Single substitutions in a nanobody designed against an Algoriphagus NlpE N-terminal domain-containing protein

The starting design is a nanobody (VHH) of 116 residues that does not settle into any well-defined position on its target, an NlpE N-terminal domain-containing protein from Algoriphagus. All structures, and all gains, losses and neutral effects described here, are computed rather than measured.

Target sequence: MFWKRTKIKLLFYAMLFTLIACSQIRNEDEELVEYIAKITASKSPEGNFIILADNGCSGCRKIVQQYSLSHPQEEFETTLIIRDIKTLDMVKDDFWDFSGKLFIDSLRVYEKTDLNLPPAISFSIQNGKIKPLPLDLDI

Starting design: QVQLQESGGGLVQAGGSLRLSCVASGRTGSIISAVWFRQAPGKERKFVAAIQGEGTDYAESVKGRFTISRDNAKNTVHLQMNSLKPEDTAVYYCHSSFEGEYREYWGKGTQVTVSS

Predicted starting complex, target first:
């Protein structure tokens, strides 16, 4: 009697664990696109993106400025997203003249995702797909 | 040219209330997001509260005491500060962005002093 109840509970937990494991096998690119869509209020985000953690990158101004100079505004539209806001000093001091679009993750939505991004990352979104972006973010 | 101006700061006794306002001028679009920060003397600027769309967020130290709100008809963001404590003493800064423009703007700050 006790063995049957224990075996049934083990089977239930094994099934629940299997379902949880399957739900954790999801496209990280899809979650990243969804995060971008939420921050930019865009149903279908497209183009080039740079995501920076606030105060997480001491050299980020130089890297973003170098990227902006190598990708003229008329041919590319670059969106800068500041996540994990703490002070926004980098926005005030370093990106006040950024020529592309700038968004602040004001509600700290990133903390509610399963994403684990480096402090600085760049990529493009083309037809809802993440594509490599040639940017040297060697920090 | 957009300018933000904070107001409503001042000296208040502990347990008192203040209402800060951040008013945008020279801009016709609606506020889409705003963040209040504060900076005590010799300290880093710290997040206090944010509003974007229908969503709000608060620093743990002010939850239940402070309320952020927005009046788009007046292009104004408010921070209602209740149950004020001496540790709330700081310069409070408004940071806002506007519909149709993808830039961030800063106010010059307003002093809040809470006496014990």
């Amino acid at each position: 009697m006790f063995w049957k109840r224990t075996k049934i509970k083990l089977l239930f937990y094994a099934m629940l664990f299997t379902l949880i494991a399957c739900s954790q096998i999801r496209n990280e690119d899809e979650e990243l696109v969804e995060y971008i869509a939420k921050i930019t209020a865009s149903k279908s985000p497209e183009g080039n993106f740079i995501i920076l953690a606030d105060n997480g990158c001491s050299g980020c101004r130089k890297i973003v400025q170098q990227y902006s100079l190598s990708h003229p505004q008329e041919e590319f539209e670059t969106t800068l997203i500041i996540r994990d806001i703490k002070t926004l000093d980098m926005v005030k001091d370093d990106f006040w003249d950024f020529s592309g679009k700038l968004f602040i993750d004001s509600l700290r939505v990133y903390e509610k995702t399963d994403l684990n991004l480096p402090p600085a990352i760049s990529f493009s979104i083309q037809n809802g797909k993440i594509k490599p972006l040639p940017l040297d973010l060697d920090i | 040219q957009v300018q933000l101006q904070e107001s409503g700061g001042g000296l208040v006794q502990a347990g008192g209330s203040l209402r800060l306002s951040c008013v945008a001028s020279g801009r016709t679009g609606s506020i889409i997001s705003a963040v209040w920060f504060r900076q005590a003397p010799g300290k880093e600027r710290k997040f206090v509260a944010a509003i974007q769309g229908e969503g709000t967020d608060y620093a743990e130290s002010v939850k239940g005491r402070f309320t952020i709100s927005r009046d788009n008809a007046k292009n104004t963001v408010h921070l209602q500060m209740n149950s004020l404590k001496p540790e709330d003493t700081a310069v409070y800064y408004c940071h806002s962005s506007f519909e149709g423009e993808y830039r961030e703007y800063w106010g010059k700050g307003t002093q809040v002093t809470v006496s014990s």

Residues are numbered sequentially along each chain, not by an antibody scheme. Every substitution is in the binder, and each mutant is compared with the parent sequence, meaning the best design up to that point.

Were the binder to take on Q52->W in CDR2, the predicted result would be a loss of binding. A large aromatic ring replaces a polar amide, but neither version docks reliably, so contacts cannot explain the decline.

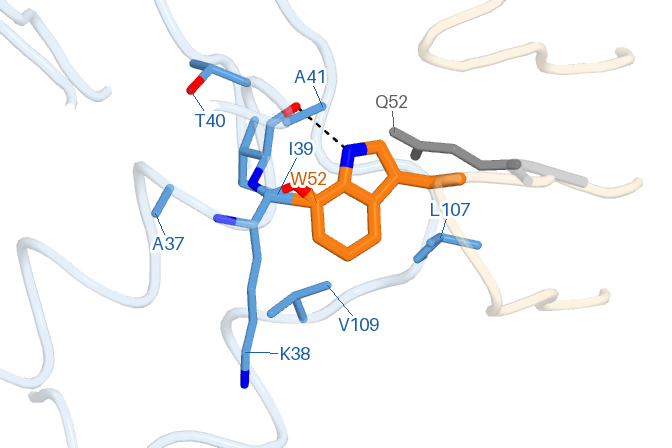
Q52->W near target residues A37 to A41, L107 and V109, with the old side chain gray, the new one orange and the target's residues blue. These views use one predicted model apiece and draw its polar contacts as dashes; the text counts only contacts that most of the models share.

Versus the parent sequence, D57->M, also in CDR2, is predicted to bind worse. It trades a short acid for a flexible hydrophobic chain, and the binder's placement remains uncertain.

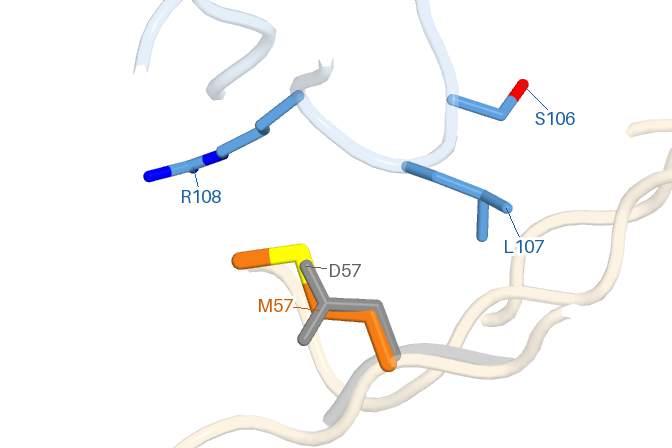
D57->M with target residues S106, L107 and R108.

Once D57->K is made, the modelled interaction with the target is undermined. Again no dependable pose emerges. Both this charge reversal and the methionine remove an acid, which suggests that negative charge is useful here.

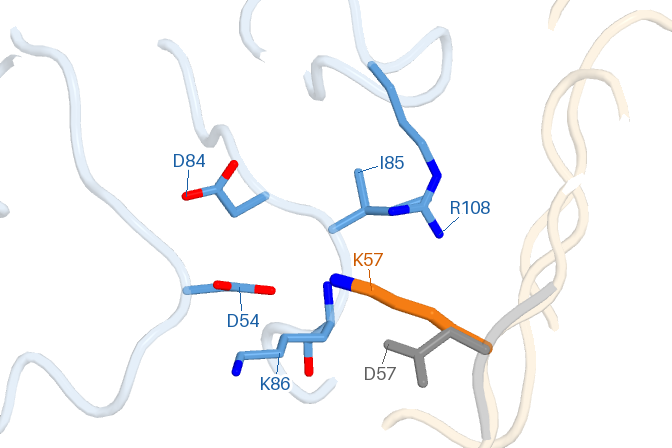
D57->K, with the old binder laid onto the new pose, near target residues D54, D84, I85, K86 and R108.

With Y102->F in CDR3, the expected result is essentially no change in binding. The mutant does adopt a defined pose, with its ring against target strand residues K101 and F103, but losing the hydroxyl brings no clear advantage. The starting design remains the parent sequence.

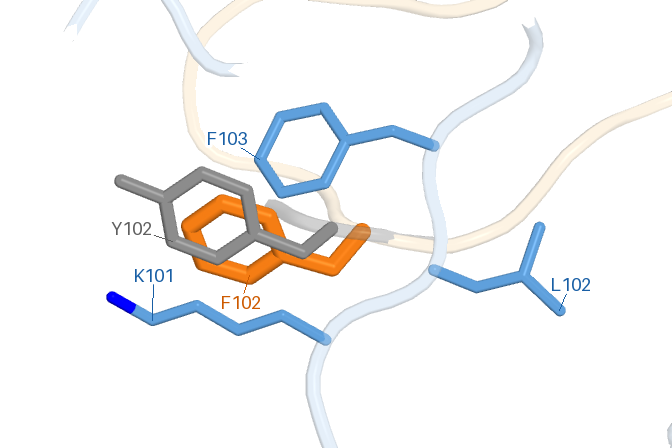
Y102->F with target residues K101, L102 and F103.

Compared with the parent sequence, D57->E is predicted to bind better. Where the aspartate had no assignable partners, the glutamate rests against target loop residues L107 and R108 and forms a salt bridge with target K112. Its extra methylene probably lets the negative charge reach that lysine, a pairing that neither methionine nor lysine could offer. E57 is carried forward.

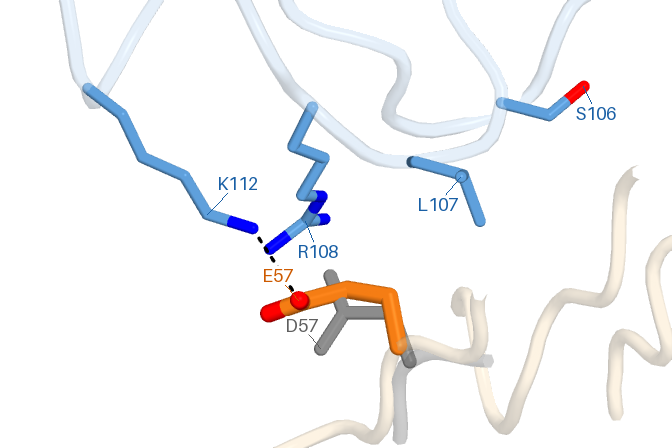
D57->E with target residues S106, L107, R108 and K112.

Once E104->Y is made in CDR3, the computed interaction is strengthened. The glutamate lay against target V91, L102 and I104, a hydrophobic setting for a charged group. The tyrosine packs against target L102, F103 and I104 and hydrogen-bonds to the I104 backbone, so an uncharged aromatic residue appears to suit this strand better. Elsewhere, binder Q52 gains a hydrogen bond to target S106, while binder W106 loses contact with target L88. Y104 joins E57 in the parent sequence.

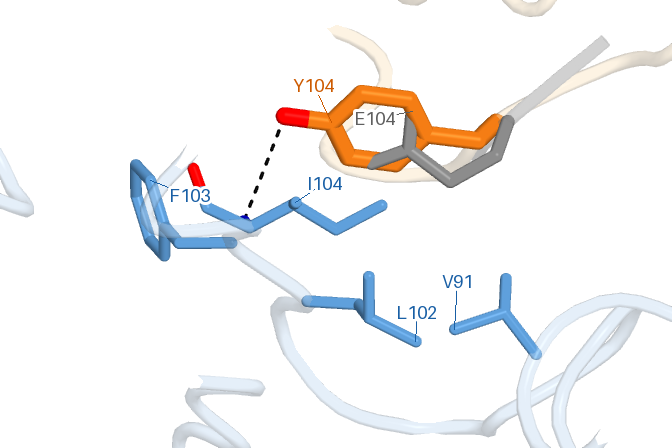
E104->Y with target residues V91, L102, F103 and I104.

Were the binder to take on Y102->M, the predicted result would be a large loss of binding. The tyrosine lies against target K101 and F103, and its backbone hydrogen-bonds to that of target L102. Methionine keeps only the K101 contact, and the bond from binder Q52 to target S106 also disappears. A flat ring may be needed to hold this part of CDR3 against the strand.

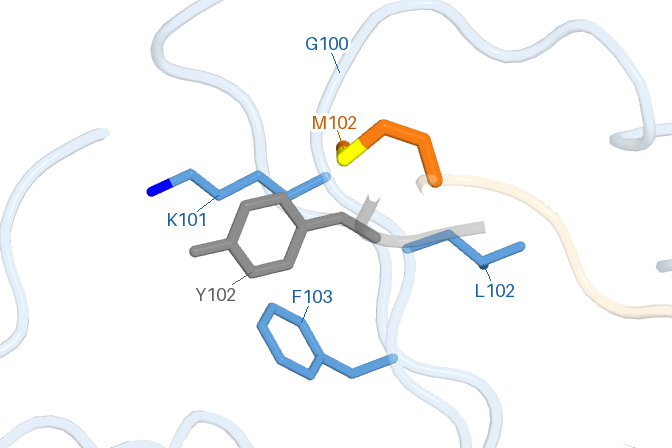
Y102->M with target residues G100, K101, L102 and F103.

Versus the parent sequence, A50->L in CDR2 is predicted to bind far worse. The alanine sits against target S106, and with leucine the binder no longer has a reliable pose. There is probably too little room for a branched side chain.

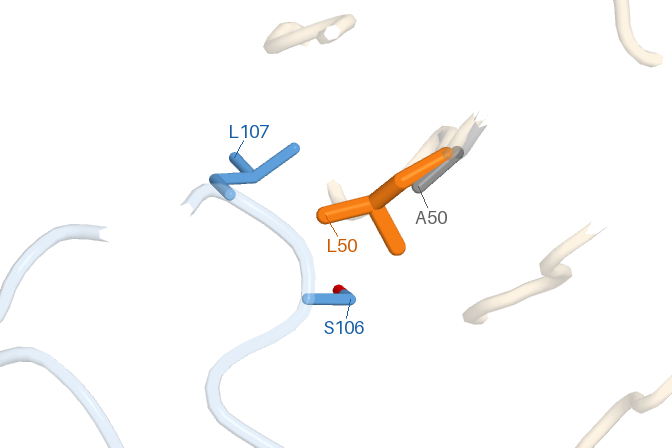
A50->L, with the mutant laid onto the earlier design's pose, beside target residues S106 and L107.

Once Y102->W is made, the modelled interaction is weakened. Tryptophan keeps the packing against target K101 and F103 but loses the backbone hydrogen bond to target L102. Binder S33 replaces Q52 in bonding to target S106, and binder W106 regains target L88. The decline is milder than with methionine, consistent with a ring being useful but the larger indole displacing the backbone.

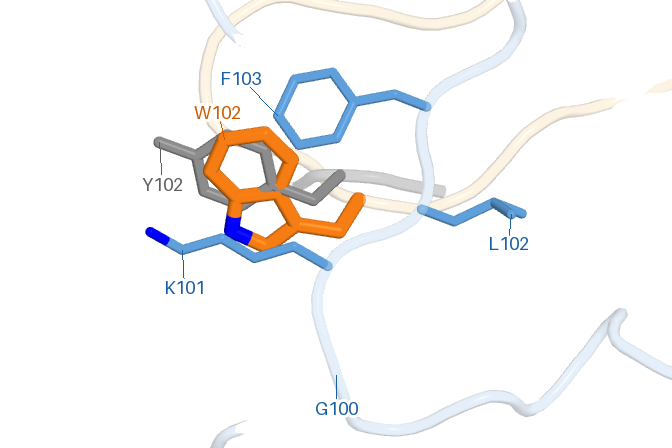
Y102->W with target residues G100, K101, L102 and F103.

For R103->Y in CDR3, the expected result is a large loss of binding. The arginine hydrogen-bonds to the backbone of target loop residue F98, whereas the tyrosine mutant cannot be placed with confidence. A rigid ring likely cannot reproduce the reach of a long, flexible hydrogen-bond donor.

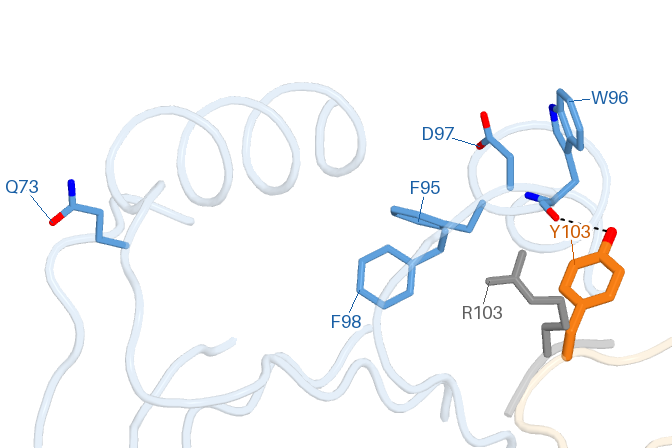
R103->Y with target residues Q73, F95, W96, D97 and F98.

Relative to the parent sequence, G55->R in CDR2 is predicted to bind far worse. The glycine only grazes target L107, yet the defined pose is lost with arginine. Added bulk, positive charge or reduced backbone freedom could each be responsible.

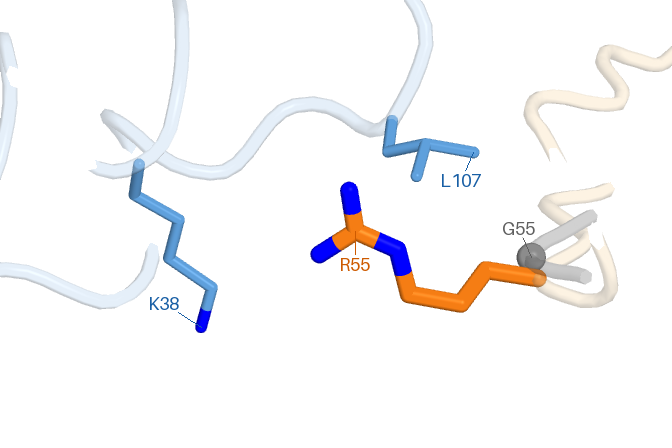
G55->R with target residues K38 and L107.

Once G55->L is made, the computed interaction is severely undermined. Although leucine could in principle pack with target L107, docking again becomes uncertain. Since charged and hydrophobic replacements fare alike, the loop probably depends on glycine's small size or its unusual backbone angles.

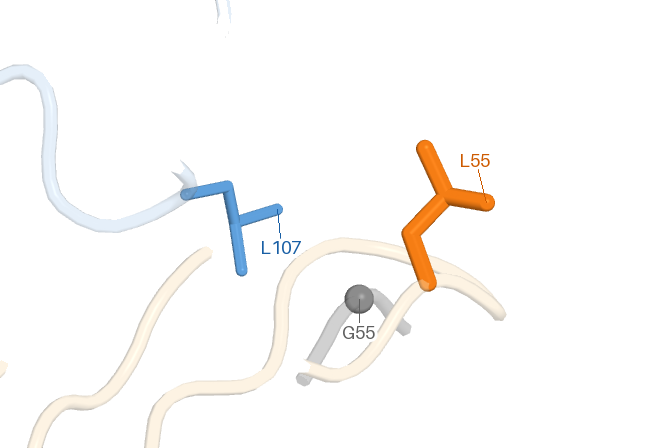
G55->L with target residue L107.

Were the binder to take on H95->R, at the base of CDR3, the predicted result would be a large loss of binding. The histidine packs against target L88, and arginine leaves the complex without a settled arrangement. A long, charged side chain is presumably hard to accommodate beside this hydrophobic residue.

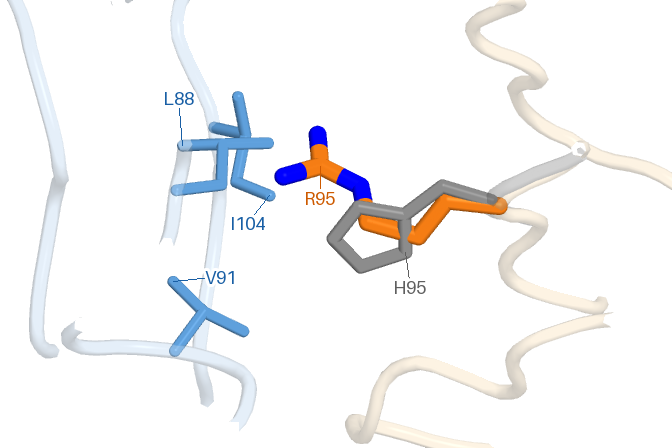
H95->R, with the mutant laid onto the earlier design's pose, near target residues L88, V91 and I104.

Versus the parent sequence, H95->L is predicted to bind far better. Leucine makes only light contact with target L88 and I104, while binder W106 returns to packing against L88. These modest changes do not fully explain so large a gain. A plausible reading is that a compact nonpolar residue suits this hydrophobic patch better than either histidine or arginine. L95 is carried forward with E57 and Y104.

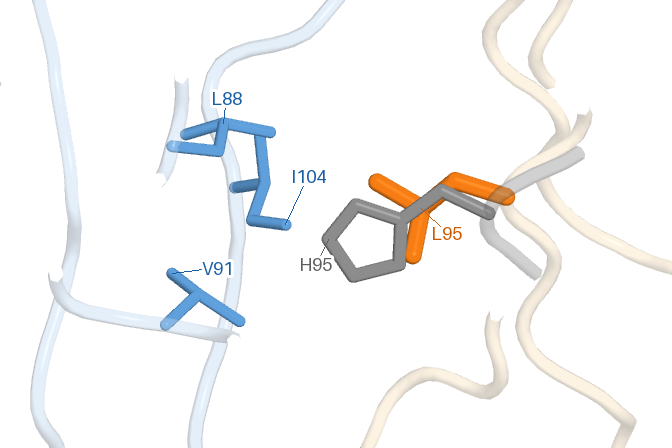
H95->L with target residues L88, V91 and I104.

Once A50->S is made, the modelled interaction is preserved at about the parent's level. Serine keeps alanine's contact with target S106 and adds a hydrogen bond to its backbone, without a clear net benefit. Together with the leucine mutant, this suggests that size matters more than polarity here. A50 is retained.

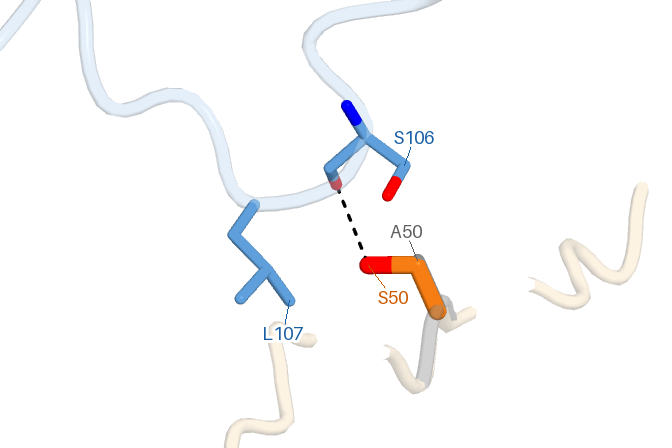
A50->S with target residues S106 and L107.

With Y58->N in CDR2, the expected result is little or no change in binding. Neither residue makes a persistent contact with the target, which probably explains the tolerance. The parent sequence keeps Y58.

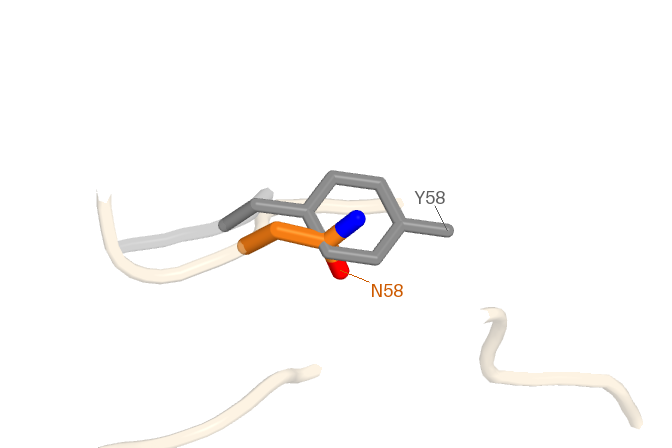
Y58->N, with no target residue close enough to be drawn.

The best design overall carries D57->E + E104->Y + H95->L. It is predicted to bind far better than the starting design, and its interface is modelled with confidence.

Final design: QVQLQESGGGLVQAGGSLRLSCVASGRTGSIISAVWFRQAPGKERKFVAAIQGEGTEYAESVKGRFTISRDNAKNTVHLQMNSLKPEDTAVYYCLSSFEGEYRYYWGKGTQVTVSS

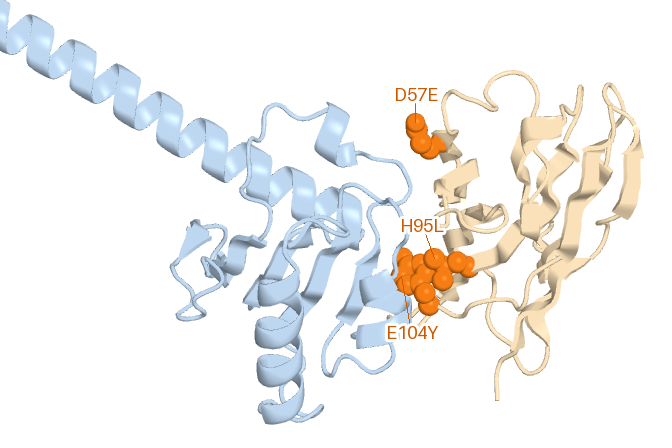
The final complex, with the target pale blue, the binder pale orange and the side chains that differ from the start as orange spheres.

Against this target, the predictions favor covering the hydrophobic surface around its L88 and its K101 to I104 strand with nonpolar and aromatic residues. Binder position 95 does best with leucine and position 104 with tyrosine. Position 102 favors a six-membered aromatic ring, with tyrosine allowing a backbone hydrogen bond to target L102. Position 103 favors arginine, which in the final model bonds to the backbone of target W96 rather than F98.

The framework also contributes, although no mutant tests it. Binder F37 packs against target I85, T87 and L88, binder W106 against L88 and K92, and binder E44 against T87. Binder R45 bonds to the backbone of target T87 and forms a salt bridge with target D89.

Along the target's S106 to R108 loop, the predictions favor a small residue at binder position 50, glutamine at 52 to bond with target S106, glycine at 55, and glutamate at 57 to reach target K112. They disfavor bulk at 50 and 55, tryptophan at 52, loss of the acid at 57, arginine at 95, methionine or tryptophan at 102, and tyrosine at 103.